Changing a minibinder against H/ACA ribonucleoprotein complex subunit 2

The target is human H/ACA ribonucleoprotein complex subunit 2.

Target sequence: MTKIKADPDGPEAQAEACSGERTYQELLVNQNPIAQPLASRRLTRKLYKCIKKAVKQKQIRRGVKEVQKFVNKGEKGIMVLAGDTLPIEVYCHLPVMCEDRNLPYVYIPSKTDLGAAAGSKRPTCVIMVKPHEEYQEAYDECLEEVQSLPLPL

Starting binder sequence: GEFIRLSRRAVRRILIWAIRLARRGYSEEYIEEFLYKLLRKLIGEESEDEREMVEYYVDMILKELEIMMEIIRERRRNQ

Structure prediction before any mutation:
């Protein structure tokens, strides 16, 4: 029996992309007013993969208090916030602290998915991902894309 | 305590959020309360100097917001 390799533009690839894009689009309806910049579906998936690797190396900070302490110490990383977090007063000071310190930050669309990426059954509104040799390439790719995100008015 | 000043970048970000909230129809009262809550977390509210600095930034941002909203309304009328 001859195995047929899937065409990148074939029906199965497009069906998967459409399904993943549809799920992503459904999450967008719940984004709070300050959830900018919001990562694309592709960047969101890259971020979750990087976070999972960082968890294994114990290189994340989770929750508003711990993340705030990390930022005040001046340590390097990427701040990842969940855009469906309400009320926004829970974490709205964190992006401002990032702007003040030139610390990269980005929103992803789901606090439940962010929590799952961080190994938690509970929703997580914010994490900090530290750079580490074990996943440096993945981290650097995420960092470059986060730094290139436009911030619309 | 030590005097805390926000960078231009931080103030600009807060103003952008205030504009976004206003364009989405949030009331002036809501936006003012949001600014107080945010600035108290960033600056503090324990000392008189901190409270005065919070008032300064809230007032400044609300004045800038009014200016920016008038510009936005004028551009809509001219398009």

All structures and binding outcomes here are computed predictions, not lab measurements.

Problem: Real talk, is R20S+L38I+K41Y in the binder bad news for binding?

Solution: Yes, predicted binding suffers badly. In the starting design, L38 rests against the target's C92, H93 and V96, K41 hydrogen-bonds to the backbone of target E89, and R20 only grazes the surface. The variant cannot be placed reliably on the target, so there are no new contacts to explain the loss. The starting design remains the parent sequence, on which the next variant is built.

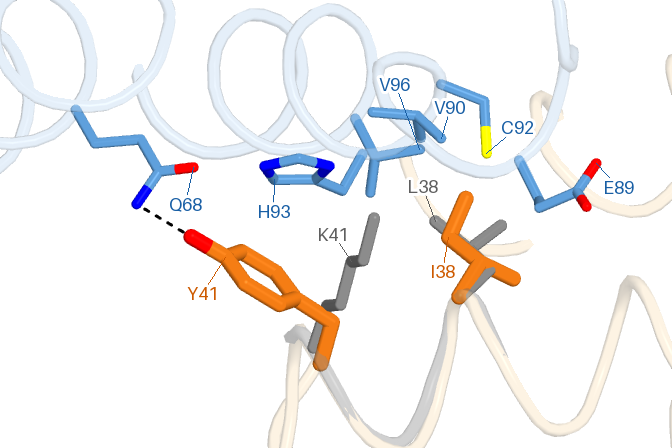
L38I and K41Y near target E89, C92, H93 and V96, with old side chains gray, new ones orange and target residues blue. Each close-up shows one of several predicted models, with close polar atoms joined by dashes; the text goes by what most predictions agree on, which may be fewer bonds.

Problem: Which direction does the predicted affinity move with I4L+R13L+R24F?

Solution: Upward. R13, on the binder's first helix, forms a salt bridge with target E99, while leucine instead settles against target P95, V96 and P152. That nonpolar fit may help, though no change is tested alone. F24 touches target P33 as the arginine does, and position 4 makes no lasting contact. This variant becomes the parent sequence.

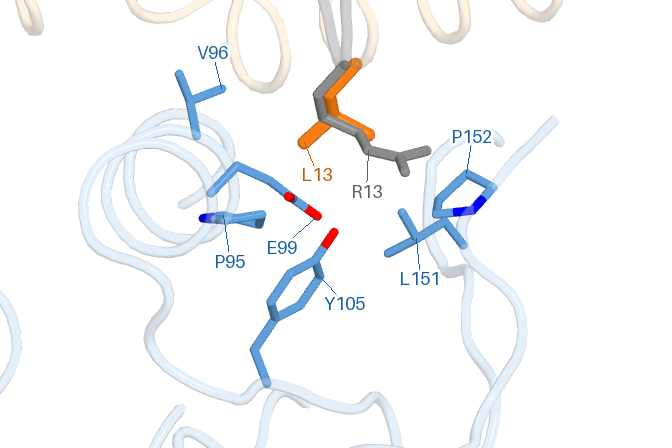
R13L beside target P95, V96, E99 and P152.

Problem: Quick sanity check on L13R+E52R+L65H: gain, loss, or wash?

Solution: A predicted loss. R13 reaches target L151 and the backbone of P152 but gives up leucine's contacts with P95 and V96. Positions 52 and 65, on the binder's third helix, have no stable target contact, though they could affect the fold. The parent sequence stays.

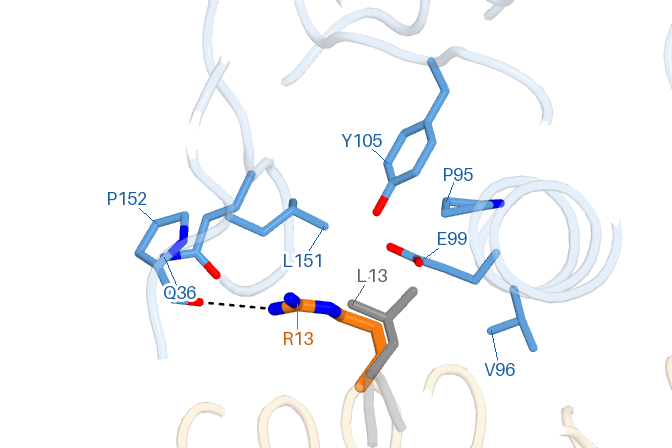
L13R with target P95, V96, L151 and P152.

Problem: What is the expected binding outcome of L6H+R9N+Y26L?

Solution: Probably diminished binding, so the changes are dropped. Binder R9 makes a salt bridge with target E99 and a hydrogen bond with N102, whereas the shorter, neutral asparagine touches target L153. L26 loses tyrosine's contact with target P33. H6 gains a backbone hydrogen bond to target D100, but binder S7 loses its own bonds there.

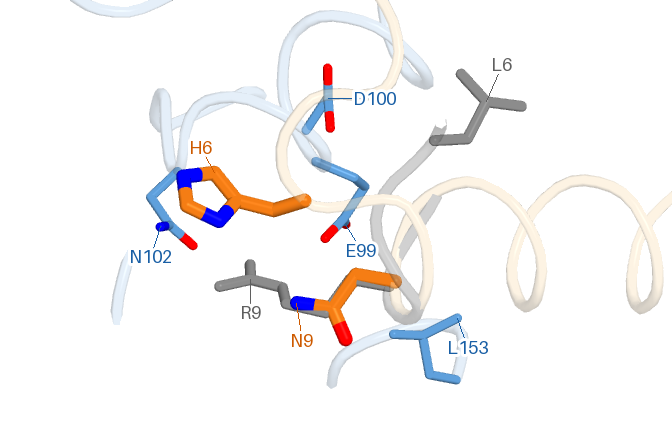
R9N and L6H near target E99, D100, N102 and L153.

Problem: Real talk, is L13R+I19V bad news for binding?

Solution: No, the prediction is neutral, and the parent sequence stays. R13 trades leucine's packing against target P95 and V96 for a salt bridge to E99 and a hydrogen bond to the backbone of P152. Binder position 19 has no stable target contact, so the polar gains may roughly repay the lost packing.

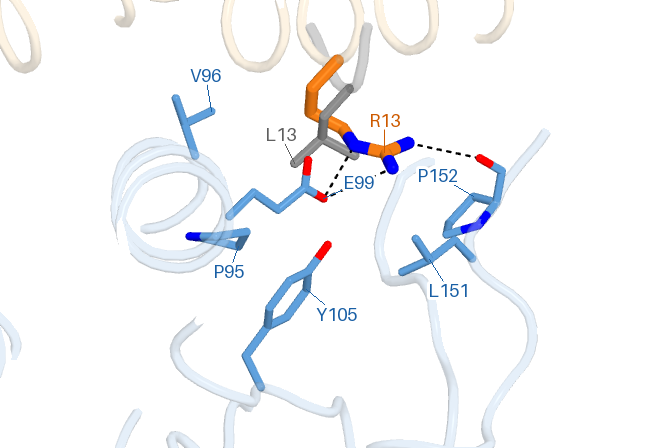
L13R among target P95, V96, E99 and P152.

Problem: Which direction does the modelled affinity move with R12I+Y30I?

Solution: Downward, so neither change is kept. I12 leans on target L153, which R12 only brushes. On the binder's second helix, however, Y30 hydrogen-bonds to target E89, and isoleucine has neither the reach nor the hydroxyl to do so. Losing that bond is a plausible cause.

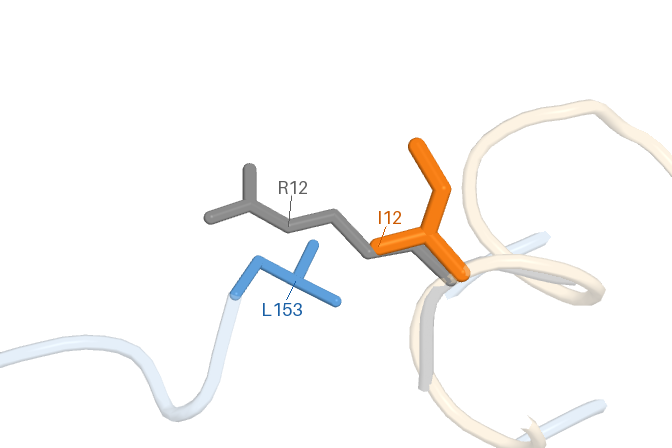
R12I next to target L153.

Problem: Quick sanity check on S7T+K41S: gain, loss, or wash?

Solution: A predicted wash. Threonine, which has a hydroxyl like serine, preserves the binder loop's hydrogen bonds to target D100. S41 loses lysine's bond to the backbone of target E89 and only skims H93, suggesting that the lysine is dispensable. The parent sequence is unchanged.

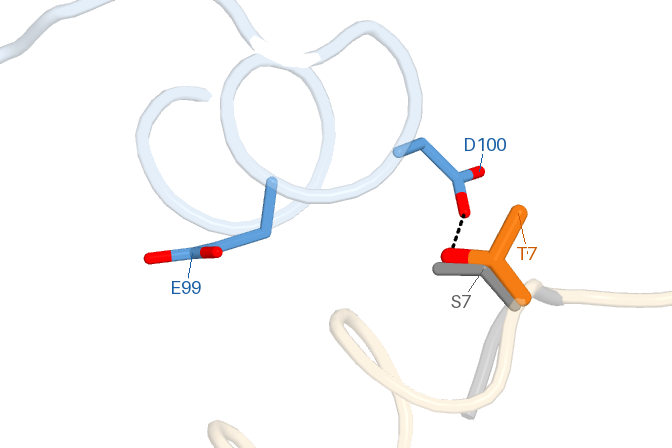
S7T beside target E99 and D100.

Problem: What is the expected binding outcome of W17H+F24H?

Solution: Probably improved binding. W17, on the first helix, covers the target's I34, C92, P95 and V96, while the smaller histidine keeps only I34. Position 24 stays against target P33, and binder L21 picks up target I88. The contacts do not readily explain the gain. Both histidines join the parent sequence.

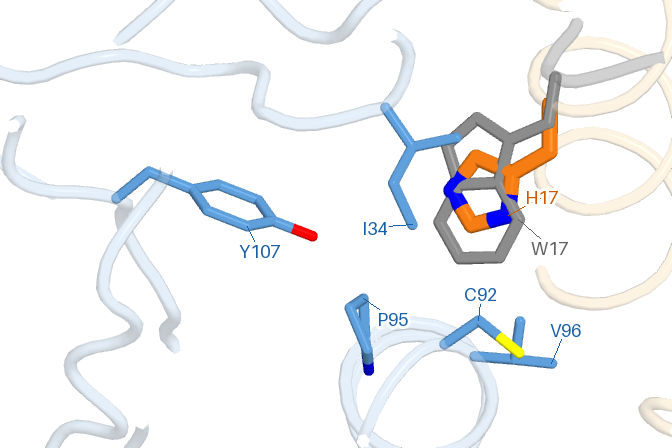
W17H with target I34, C92, P95 and V96.

Problem: Real talk, is I16V+R20N+L42M bad news for binding?

Solution: No, predicted binding is about the same, perhaps because each replacement does much of the old job. V16 still meets target P152 and L153, and N20 keeps the hydrogen bond to the backbone of target P33. M42 holds leucine's contacts with target H93 and V96 and adds M97. None is carried forward.

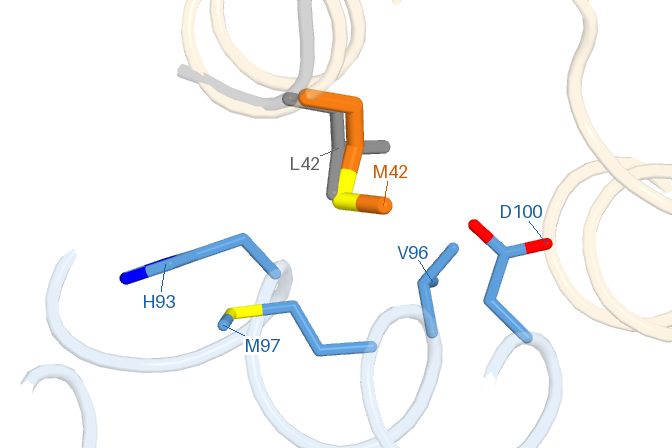
L42M near target H93, V96 and M97.

Problem: Which direction does the predicted affinity move with S7H+I14F+K41Y?

Solution: It stays about level, and the parent sequence stands. H7 loses serine's side-chain bond to target D100 but keeps the backbone one. F14 sits on target V96 as isoleucine does. Y41 stays against target H93 and hydrogen-bonds to Q68 instead of E89. These positions appear to have room for rings.

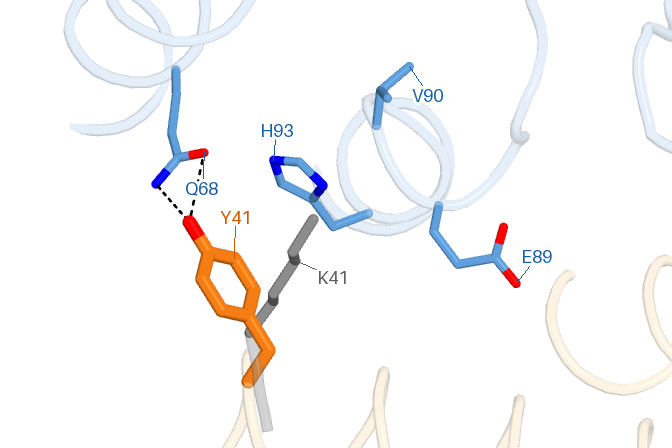
K41Y with target Q68, E89 and H93.

Problem: Quick sanity check on L13W+H17V: gain, loss, or wash?

Solution: A large predicted loss. W13 keeps leucine's partners and adds target I34 and a hydrogen bond to Y105, while V17 touches I34 as histidine does. Elsewhere, binder I16 leaves target P152 and L153, and binder S7 loses its backbone bond to target D100. The bulky tryptophan may shift the helix, or valine, a poor helix former, may unsettle it. Neither is kept.

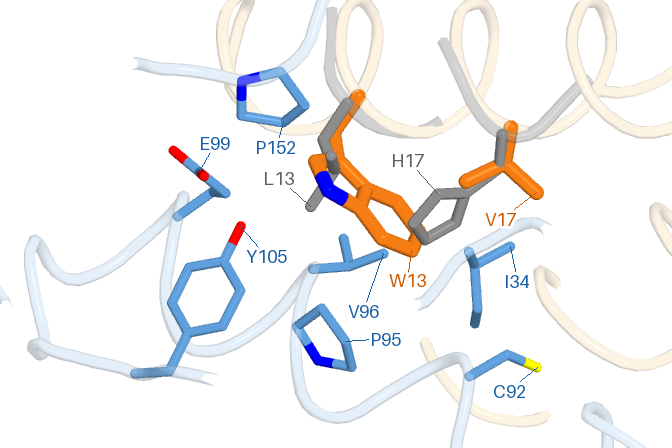
L13W and H17V among target I34, P95, V96, E99 and Y105.

Problem: What is the expected binding outcome of L13R+K41M?

Solution: Probably improved binding. R13 now keeps leucine's contacts with target P95, V96 and E99, adds L151, and hydrogen-bonds to Y105 and the backbones of I34 and Q36. Binder H17 gains a bond to the backbone of target C92. Earlier variants with R13 have tryptophan at 17, one helical turn away, so the smaller histidine may be making room for arginine. M41, which stays on target H93 without lysine's bond to E89, could also contribute. Both changes enter the parent sequence.

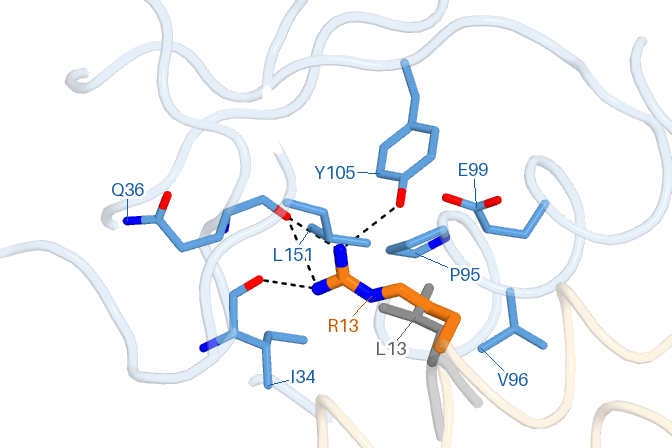
L13R with target I34, Q36, E99 and Y105.

Problem: Real talk, is E2G+R13T+H17F bad news for binding?

Solution: Yes, predicted binding suffers, and the parent sequence stays. The short T13 touches only target E99, losing arginine's hydrogen bonds. F17 covers more of the target's nonpolar patch but cannot bond to the backbone of C92. Binder position 2 has no lasting contact, so the polar losses are the likelier cause.

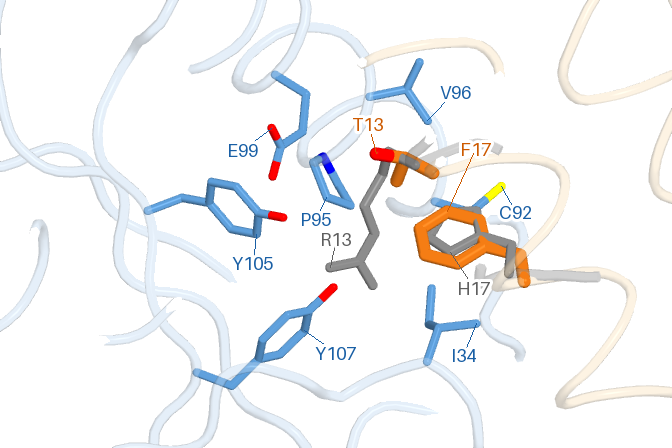
R13T and H17F near target I34, C92, V96 and E99.

Problem: Which direction does the computed affinity move with A10I+F34K?

Solution: Sharply downward, with no dependable placement on the target. In the parent sequence, which is retained, A10 sits against target D100, and F34 on the second helix lies across target I88, E89 and C92. Isoleucine may crowd the first site, and a charged lysine may suit the largely nonpolar second site poorly.

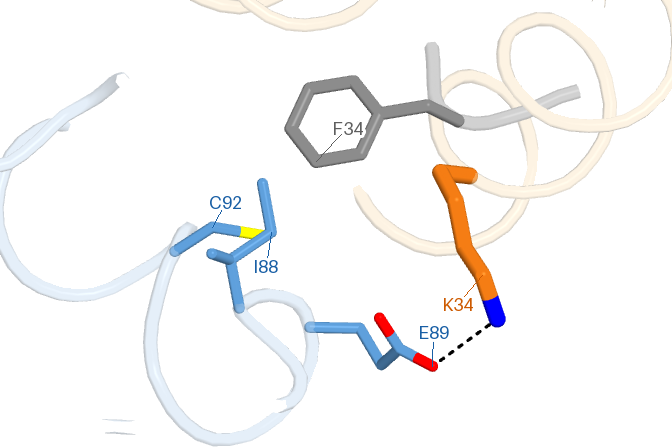
F34K beside target I88, E89 and C92.

Problem: Quick sanity check on H17Q+E28D: gain, loss, or wash?

Solution: A predicted wash. Like histidine, Q17 touches target I34 and hydrogen-bonds to the backbone of C92, suggesting that a medium-sized donor serves here without a ring. Binder position 28 has no stable target contact either way. The parent sequence stays.

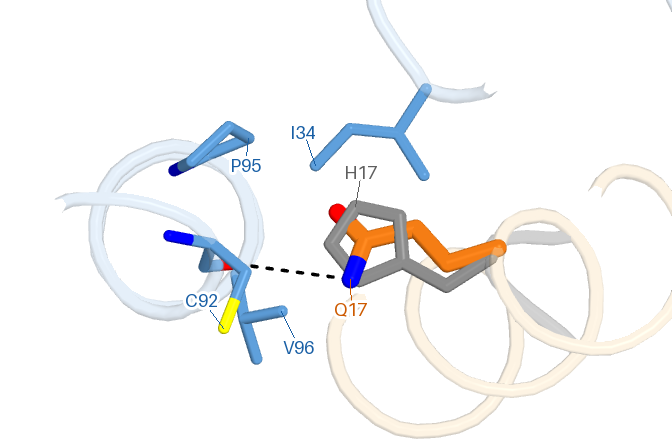
H17Q with target I34, C92 and P95.

Problem: What is the expected binding outcome of A10M+F34R?

Solution: Probably much weaker binding, and the variant is set aside. Its position on the target is too uncertain to read contacts from. Once again, the alanine facing target D100 grows and the ring on target I88 and C92 gives way to a charge. Either change, or both, could be responsible.

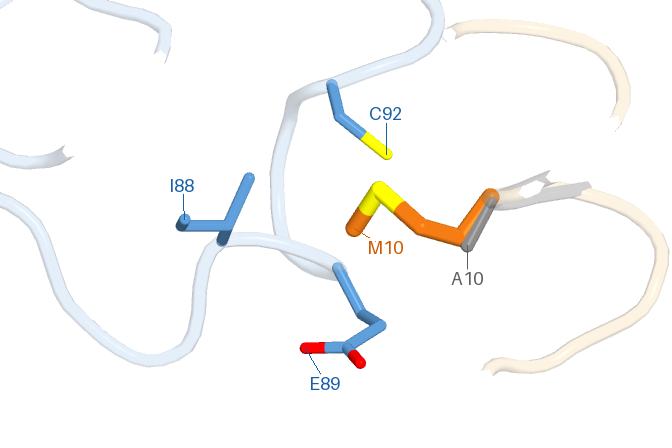
A10M, with the old binder overlaid on the new pose and target I88, E89 and C92 drawn.

The best design overall comes from the L13R+K41M variant and is predicted to bind far better than the start. Its net changes are I4L+W17H+R24H+K41M, with arginine back at 13.

Final sequence: GEFLRLSRRAVRRILIHAIRLARHGYSEEYIEEFLYKLLRMLIGEESEDEREMVEYYVDMILKELEIMMEIIRERRRNQ

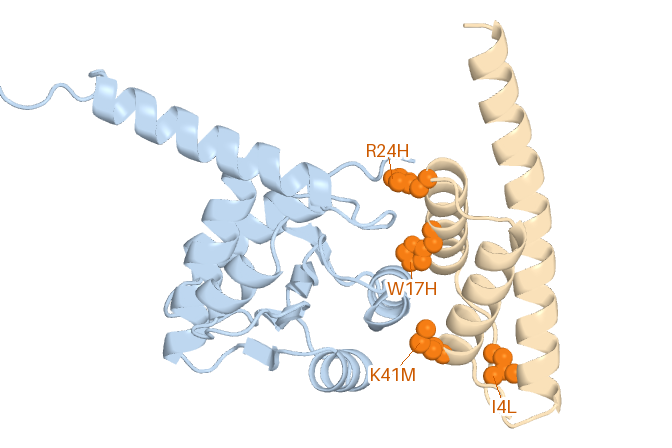
The final complex, with the target pale blue, the binder pale orange and side chains that differ from the start as orange spheres.

The predictions favor a binder that covers the target's C92, H93, P95 and V96 and surrounds that patch with hydrogen bonds. On the binder's first helix, they favor arginine at 13 paired with a medium-sized donor, histidine or glutamine, at 17. The polar anchors to preserve are binder position 7 on target D100, binder R9 on target E99 and N102, and binder Y30 on target E89.

Nonpolar side chains supply much of the rest: binder positions 14, 38 and 42 around target H93 and V96, position 16 on the target's tail near L153, and F34 on target I88 and C92. Binder position 41 appears forgiving, with methionine in the best design.

The predictions argue against enlarging binder A10 while putting a charge at 34, against tryptophan at 13 with valine at 17, and against shortening R9, Y30 or a well-seated R13. L38 is also safest left alone. Each warning comes from changes made together, so none pins the blame on a single residue.